# Antibody Fv design against a Microbacterium YdhG-like domain-containing protein

The target is a YdhG-like domain-containing protein from Microbacterium.

Target sequence: MQKTGVVVDEYLAQVTPAVRRRDAQTLIGLMREVTGREPEMWSGSIVGFGTCRYTYPTGTSGESPILGFAARTTASTLYVLDNVEEHEDALARLGPHTRGKGCVYLKDLERNDLDALRTLFQHAYDEVVAGGQGYAEFTVLD

Starting Fv, numbered sequentially along each chain: VH: QVQLVQSGAEVKKPGSSVKVSCKASGYTSTDIFIHWVRQAPGQGLEWIGYIIIQSGITEYNQKFKDKATITADESTNTAYMELSSLRSEDTAVYYCARPYKYNTYWGQGTLVTVSS VL: DIQMTQSPSTLSASVGDRVTITCSASSSVRELHWYQQKPGKAPKLLIYTTNKLQSGVPARFSGSGSGTEFTLTISSLQPDDFATYYCHQDFFDLWTFGQGTKVEVK

Computed backbone of the complex, before any changes:
């Protein structure tokens, strides 16, 4: 993945529907709080926080945000869980969600426990800083 | 047993639309992802998009965003793909596929033929 | 978007030959899989997660790879192995297929 230079506020202004834009603002607040970084746009329309190098079991490596999300039409996609199964406690408290391969889908954050979400983000951040424990290995670059 | 059964072949005229169904059966302990993949005659596999049946969450390959509409009926565990404004180049076999555990299960394919 | 390029597009081989098919990714690949497809049939999963054999797949099939380069190998081609092979990547539930490699009788 690579940083695009697109201004985050300009991206957010174009996000639809309104629930997506509202939830994007909430996610930015939580991820800024957890990471201490400002949001930047990445390829694939991902709002990312921080920069790390990853290496997958496939041997593929590259750069990615430490935490990130995409404001998709039907859900927010959270790119925060490398090893979803190891986060059962937070996910059990989170409320409605769908688990994908390495990601979590949320349709409406008003239906979710934001403290559980903050805990999930904190754990994901800490795992990246520690170099990873699941699918990928990480090195923080900033 | 996980099984995907698709609707039968269709012959359509340019400018019309078609809706292909994919019924999922078998045990499930998680949300059902149904992916749609097309294969034009003599060509390779092309990913169209997916739906999560239980939530209605969809995602599309950018190429197909204005061509395909993917929907589902949770009560019957059935996914649908509608193709609009059909053109001759939309002639293909359309597959549904479900990733589950360490396998991906495929429907038998639905041939859509678009000819004048 | 991740693009997958297979090489070669067509491969002529004889029974007993060692066959190697490569797949090159334009960027990050999270999961890499290999499918076999015979005419008129749905694709069949052979190898999942780079190098793991699906149940019922003969041991003559193997997968390897690292970075953006991946390989499917058939150690000794059998008559049942004449087919088209696809690499497939899954990046957070977003899919891409390679264009395919047809293995045909020499």
């Amino acid at each position: 993945m690579q940083k695009t230079g697109v201004v985050v506020d300009e991206y957010l202004a174009q996000v639809t529907p309104a629930v997506r834009r509202r939830d994007a603002q909430t996610l930015i607040g939580l991820m800024r709080e957890v990471t201490g970084r400002e949001p930047e746009m990445w390829s694939g329309s991902i709002v990312g926080f921080g920069t790390c190098r990853y290496t997958y079991p496939t041997g593929t490596s590259g750069e990615s945000p430490i935490l990130g999300f995409a404001a998709r039409t039907t859900a927010s996609t959270l790119y925060v869980l490398d090893n979803v199964e190891e986060h059962e406690d937070a996910l059990a408290r989170l409320g409605p969600h769908t688990r994908g391969k390495g990601c979590v889908y949320l349709k409406d954050l008003e239906r979710n426990d934001l403290d559980a979400l903050r805990t999930l983000f904190q754990h994901a951040y800490d795992e990246v800083v520690a170099g990873g424990q699941g699918y990928a290995e990480f090195t923080v670059l900033d | 047993q996980v099984q995907l059964v698709q609707s039968g072949a269709e012959v359509k005229k340019p400018g019309s639309s078609v809706k292909v169904s994919c019924k999922a059966s078998g045990y499930t302990s998680t949300d059902i992802f149904i992916h749609w993949v097309r294969q034009a005659p003599g060509q390779g596999l092309e990913w169209i998009g997916y739906i999560i049946i239980q939530s209605g969450i969809t995602e599309y390959n950018q190429k197909f965003k204005d061509k395909a509409t993917i929907t589902a009926d949770e009560s019957t565990n059935t996914a649908y793909m509608e193709l609009s404004s059909l053109r001759s180049e939309d002639t293909a076999v359309y597959y549904c596929a479900r990733p589950y555990k360490y396998n991906t299960y495929w429907g038998q394919g639905t041939l859509v033929t678009v000819s004048s | 978007d991740i693009q997958m390029t297979q090489s070669p597009s067509t491969l002529s081989a004889s029974v007993g030959d060692r066959v190697t098919i490569t797949c090159s990714a334009s960027s990050s690949v999270r999961e890499l899989h290999w499918y076999q497809q015979k005419p008129g049939k749905a694709p069949k999963l052979l190898i999942y997660t780079t190098n793991k054999l699906q149940s019922g797949v003969p041991a003559r099939f193997s997968g390897s790879g690292s970075g953006t380069e991946f390989t499917l190998t058939i150690s000794s081609l059998q008559p049942d192995d004449f087919a088209t092979y696809y690499c497939h990547q899954d990046f957070f539930d977003l899919w891409t297929f390679g264009q395919g490699t047809k293995v045909e009788v020499k």

All structures and binding effects described here are computed predictions, not experimental observations.

## CDR-L1 and target Tyr56

Step 1 makes the change VL R30D, which is predicted to boost binding over the starting design. In CDR-L1, VL Arg30 only rests against Tyr56 on a target strand, whereas Asp keeps that contact and adds a hydrogen bond. In CDR-L3, VL Asp90 now packs against target Lys101, and VL Phe92 forms a main-chain hydrogen bond with the same lysine. A short carboxylate plausibly suits the tyrosine better than a long, flexible cation does. This design becomes the current lead.

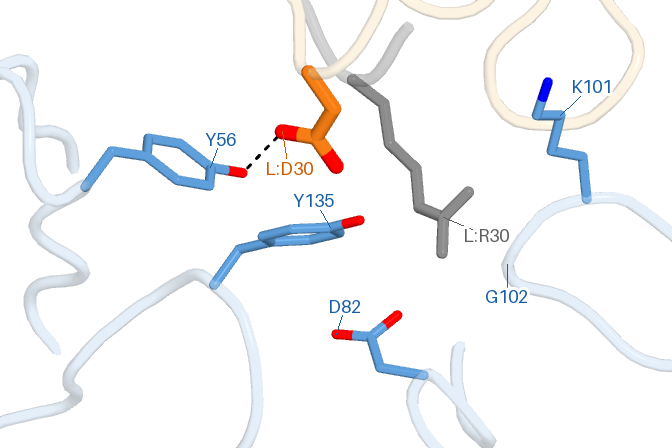
VL R30D with target Tyr56, Lys101 and Gly102, showing the old side chain in gray, the new one in orange and target residues in blue. Only one of the repeated predictions is pictured each time, with dashes for its possible hydrogen bonds; the description keeps to bonds found in a majority of the models.

Step 2, VL H33E, ranks far lower than the current lead. VL His33 only grazes target Lys101, and Glu finds no stable partner despite its complementary charge. The pose shifts: VL Asp30 reaches target Tyr54, but the salt bridge from VL Asp90 to Lys101 and the hydrogen bond from VH Asp31 to target Thr98 both disappear. The histidine may help position the Fv more than it grips the target, and it stays.

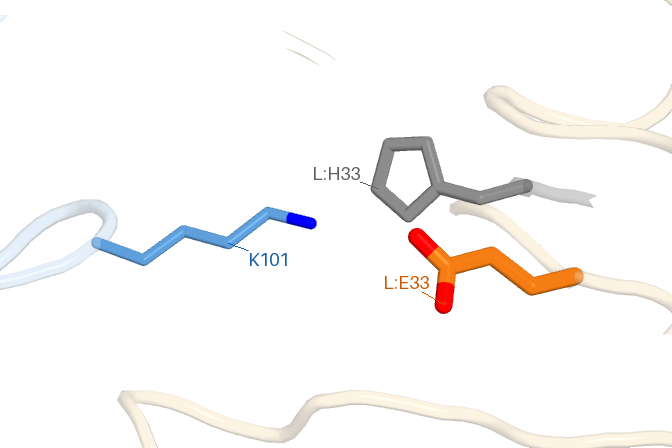
VL H33E shown with target Lys101.

## VH position 31 and the VL contacts around target Lys101

In step 3, VH D31Y + VL D30E is predicted to impair binding severely. VH Asp31, in CDR-H1, hydrogen-bonds to target Thr98. Tyr lies against Thr98 and Arg99 but bonds to the backbone of target His97 instead. VL Glu30, one methylene longer than Asp, hardly reaches target Tyr56, and the Lys101 contacts gained in step 1 are lost. Either change could be responsible, and neither is kept.

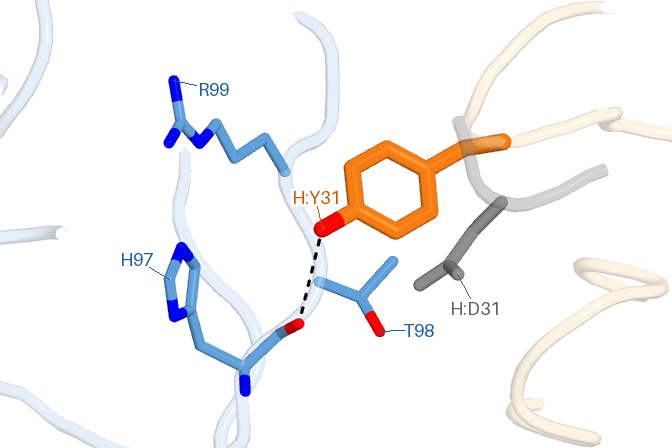
VH D31Y shown with target His97, Thr98 and Arg99.

With VL D90F, step 4 underperforms the current lead in silico. Phe still packs against target Lys101 but cannot form the salt bridge that Asp makes. The hydrogen bonds from VL Asp30 to target Tyr56 and from VL Phe92 to Lys101 also go, and new ones to target Thr60 and Ser61 apparently do not compensate. The lysine seems to need a charge partner here, so Asp remains.

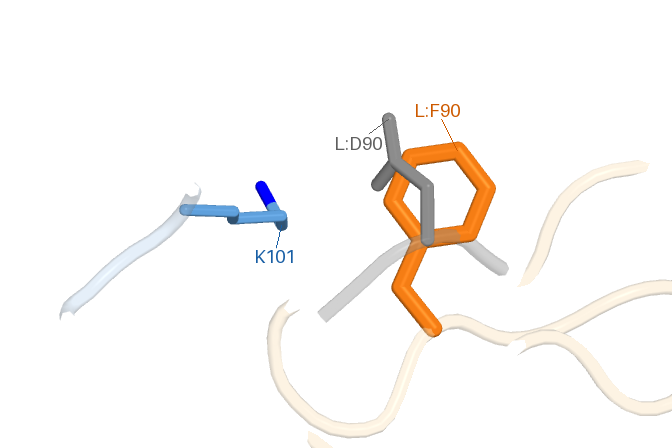
VL D90F shown with target Lys101.

Step 5 tests VH D31Q alone and is predicted to diminish binding sharply. Gln stays in contact with target Thr98, but its hydrogen bond goes to the backbone of target Arg99. Since no other contact changes, the loss points to position 31 itself. The short reach of Asp, its charge, or both probably matter, and the change is dropped.

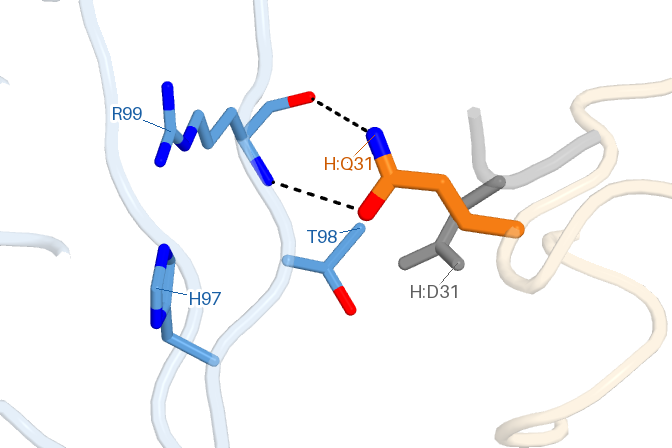
VH D31Q shown with target His97, Thr98 and Arg99.

The pair VH D31Y + VH I53T, in step 6, ranks far below the current lead. This time Tyr31 only brushes target Thr98, while CDR-H2 position 53 makes no lasting target contact as either Ile or Thr. The VL Phe92 backbone gains a hydrogen bond to target Tyr105. An indirect effect of I53T cannot be excluded, but the result fits steps 3 and 5, where replacing Asp31 also removes the bond to Thr98. Both changes are discarded.

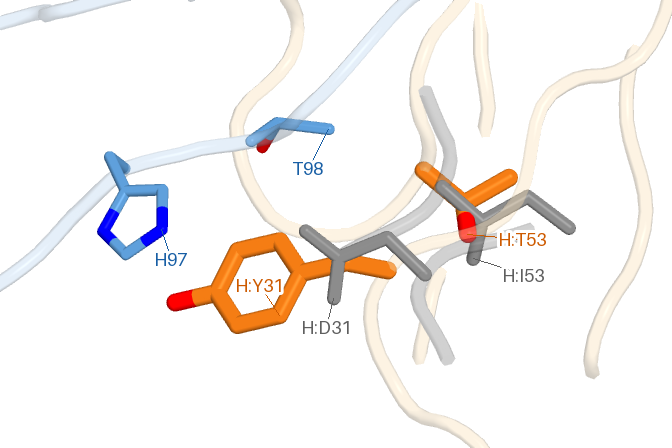
VH D31Y + VH I53T shown with target His97 and Thr98.

Step 7 introduces VL H33F, which underperforms in silico by a wide margin. Like His, Phe makes only glancing contact with target Lys101. The differences lie elsewhere: VH Asp31 and VH Phe33 lose their hydrogen bond and packing, respectively, with target Thr98, while VL Asp30 picks up target Tyr54. Step 2 shows the same pattern, which suggests that VL His33 helps both chains seat at once. It is retained.

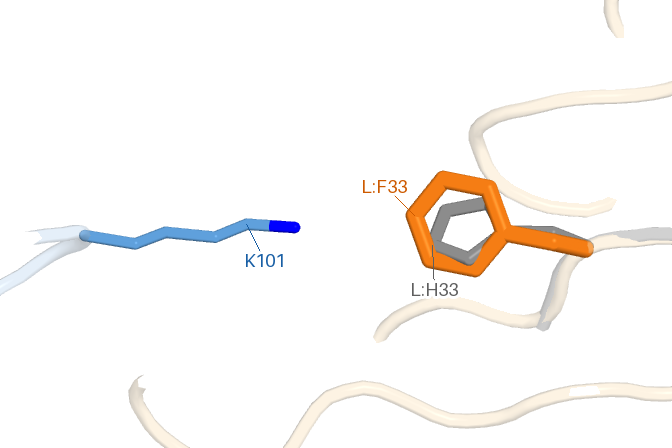
VL H33F shown with target Lys101, with the previous binder superposed on the new pose.

## CDR-H2 and CDR-L3

VH S55E, the change in step 8, is predicted to diminish binding. VH Ser55 uses its backbone to hydrogen-bond to Lys107 in a target loop. Glu preserves that bond and adds packing against the lysine, yet forms no salt bridge. The contacts do not explain the decline, although an acid that sheds water without pairing its charge could be costly. The current lead is unchanged.

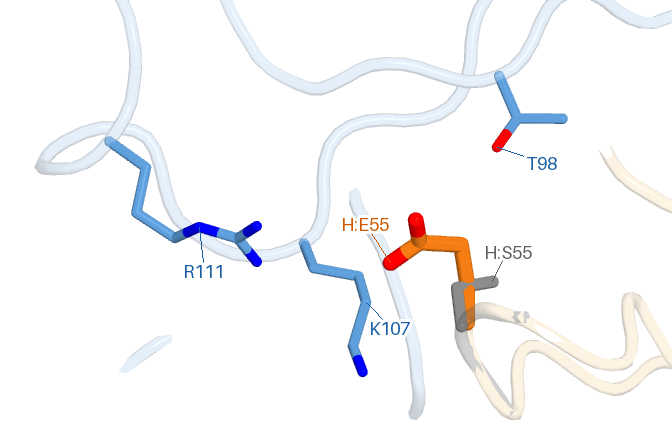
VH S55E shown with target Thr98, Lys107 and Arg111.

Step 9 combines VH S55V + VL F91M and is predicted to improve binding. Val keeps the backbone hydrogen bond to target Lys107, which does not require a serine side chain. In CDR-L3, VL Phe91 packs against target Gly102, whereas Met only skims Lys101. Next door, the VL Phe92 backbone gains a hydrogen bond to target Tyr105. That bond may help, though it also appears in step 6 and so cannot ensure a gain. Neither change can be credited alone, and both join VL R30D in the current lead.

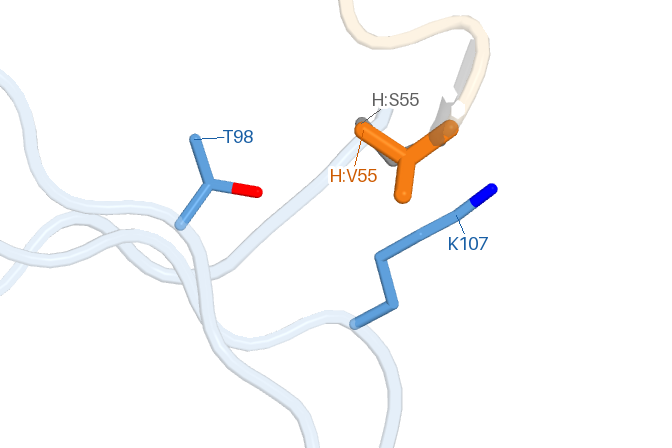
VH S55V shown with target Thr98 and Lys107.

In step 10, VH I57A + VL F92K ranks far lower, and the complex can no longer be modelled reliably. In the current lead, VH Ile57 lies against target Ala75, Tyr105 and Lys107. VL Phe92 covers target Tyr79, Gly102 and Cys103 while its backbone bonds to Lys101 and Tyr105. Ala removes much of one nonpolar surface, and Lys puts a positive charge on the other, close to Lys101. Either could account for the result, and neither is carried forward.

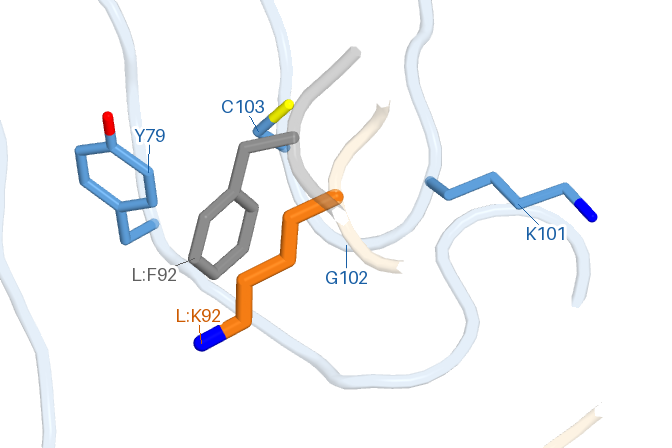
VL F92K shown with target Tyr79, Lys101, Gly102 and Cys103.

## The surface around target Thr98 and Tyr105

Step 11, VH F33L, is predicted to impair binding greatly. The ring of VH Phe33, in CDR-H1, packs against the target strand residues Thr98 and Tyr105, whereas Leu holds no persistent contact. Hydrophobicity alone appears insufficient, and the reach and flat face of the ring are probably needed. Phe stays.

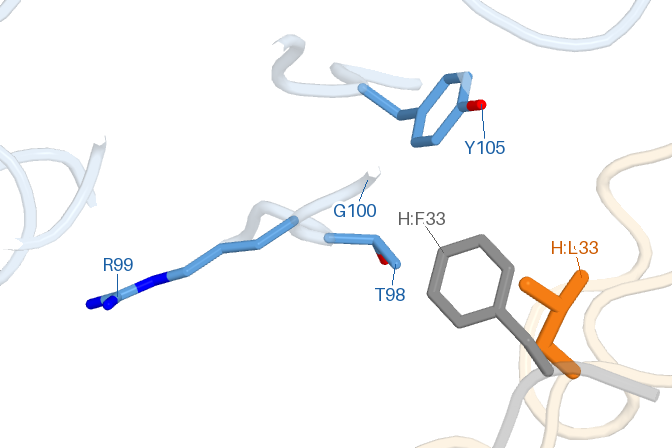
VH F33L shown with target Thr98, Arg99, Gly100 and Tyr105.

With VH I52M, step 12 falls far below the current lead in the ranking. Met touches the same target residues as Ile, Thr98 and Tyr105. However, VH Phe33 loses its packing on Tyr105, and VL Asp93 loses its packing on target Lys101. The compact, branched Ile may support its neighbors in a way that flexible Met cannot, so it is kept.

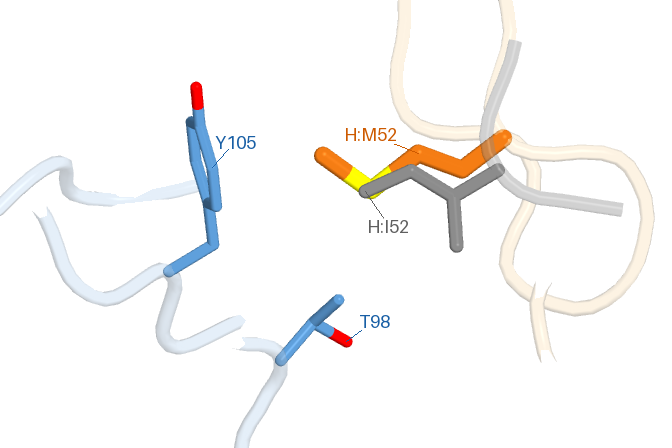
VH I52M shown with target Thr98 and Tyr105.

Step 13 makes VL D93F, which is predicted to diminish binding drastically and yields no trustworthy model of the complex. VL Asp93, in CDR-L3, fits against target Gly100 and Lys101 and hydrogen-bonds to both the Lys101 backbone and Tyr105. A phenyl ring cannot make those bonds and is probably too large for the space. Asp remains.

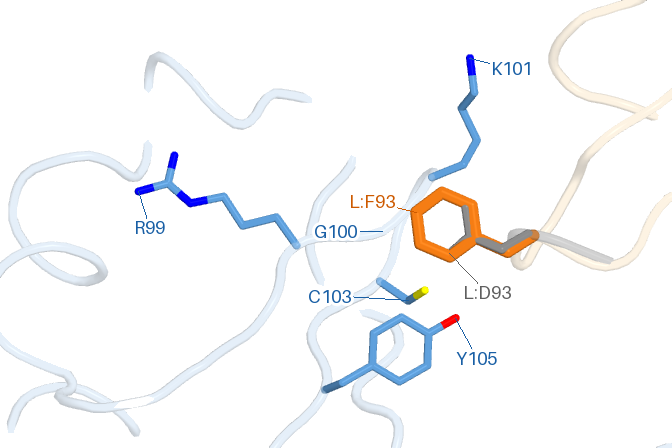
VL D93F shown with target Gly100, Lys101 and Tyr105, with the variant superposed on the earlier design's pose.

VH G56Q + VH I57L underperforms in silico in step 14. CDR-H2 position 56 makes only marginal contact with target Thr74 as either Gly or Gln. Leu57 retains target Tyr105 but loses the contacts Ile makes with Ala75 and Lys107. The VH Val55 backbone switches its hydrogen bond from Lys107 to Thr74, and VH Thr58 loses its own bond to Thr74. The loop appears to settle differently, whether through losing a flexible glycine or through the altered branching at 57. The pair is not adopted.

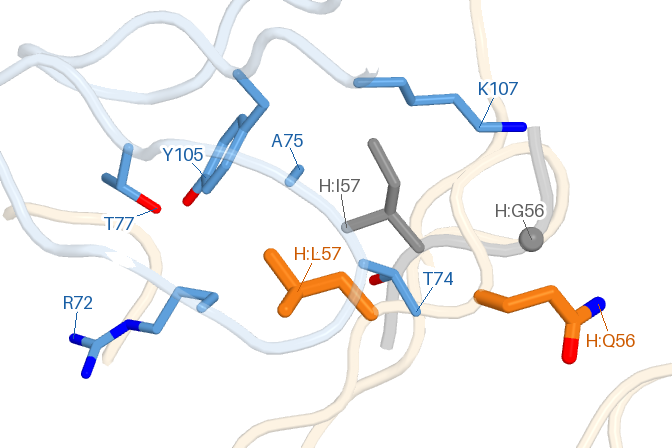
VH G56Q + VH I57L shown with target Thr74, Ala75, Tyr105 and Lys107.

In step 15, VH I52N ranks much lower than the current lead. Asn leaves target Tyr105 and scarcely contacts Thr98, and VH Asp31 loses both its hydrogen bond and its packing with Thr98. Together with step 12, this suggests that position 52 needs the shape of Ile as well as its nonpolar character. The change is dropped.

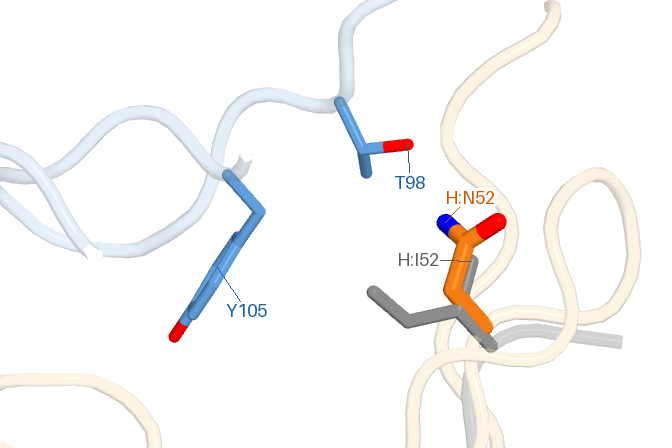
VH I52N shown with target Thr98 and Tyr105.

## The whole interface

The best design overall comes from step 9 and carries VL R30D + VH S55V + VL F91M. It ranks far higher than the starting design, and its interface is predicted with confidence.

Final sequence: VH: QVQLVQSGAEVKKPGSSVKVSCKASGYTSTDIFIHWVRQAPGQGLEWIGYIIIQVGITEYNQKFKDKATITADESTNTAYMELSSLRSEDTAVYYCARPYKYNTYWGQGTLVTVSS VL: DIQMTQSPSTLSASVGDRVTITCSASSSVDELHWYQQKPGKAPKLLIYTTNKLQSGVPARFSGSGSGTEFTLTISSLQPDDFATYYCHQDMFDLWTFGQGTKVEVK

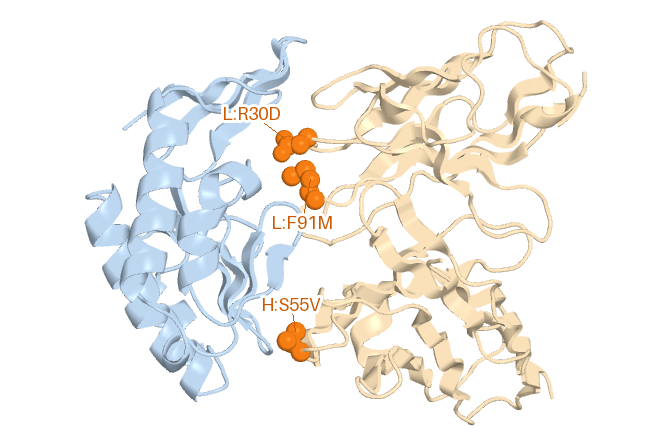
The final complex, with the target in pale blue, the Fv in pale orange and side chains that differ from the start as orange spheres.

The predictions favor a binder that closely fits the target stretch from Thr98 to Lys107. On the VH side, they favor an aromatic ring at 33 and Ile at 52 over Thr98 and Tyr105, with Asp31 hydrogen-bonding to Thr98 and Tyr50 to Tyr105. VH Ile57 spans Ala75, Tyr105 and Lys107, and the CDR-H2 backbone bonds to Lys107 and Thr74, although the evidence for Ile57 comes only from paired changes.

On the VL side, the predictions favor well-placed acids around the target's Lys101 loop: Glu31 and Asp90 for salt bridges, and Asp93 for hydrogen bonds to the Lys101 backbone and Tyr105. VL Phe92 supplies a nonpolar face for Tyr79, Gly102 and Cys103. At target Tyr56, the short Asp at VL 30 is preferred to Arg.

The predictions argue against larger residues in place of VH Asp31, VL Asp90 or VL Asp93, and against treating hydrophobic side chains as interchangeable at VH 33 and 52. They also disfavor adding an acid merely because a lysine is near, as at VL 33 and VH 55, and replacing VL His33 just because it makes little direct contact.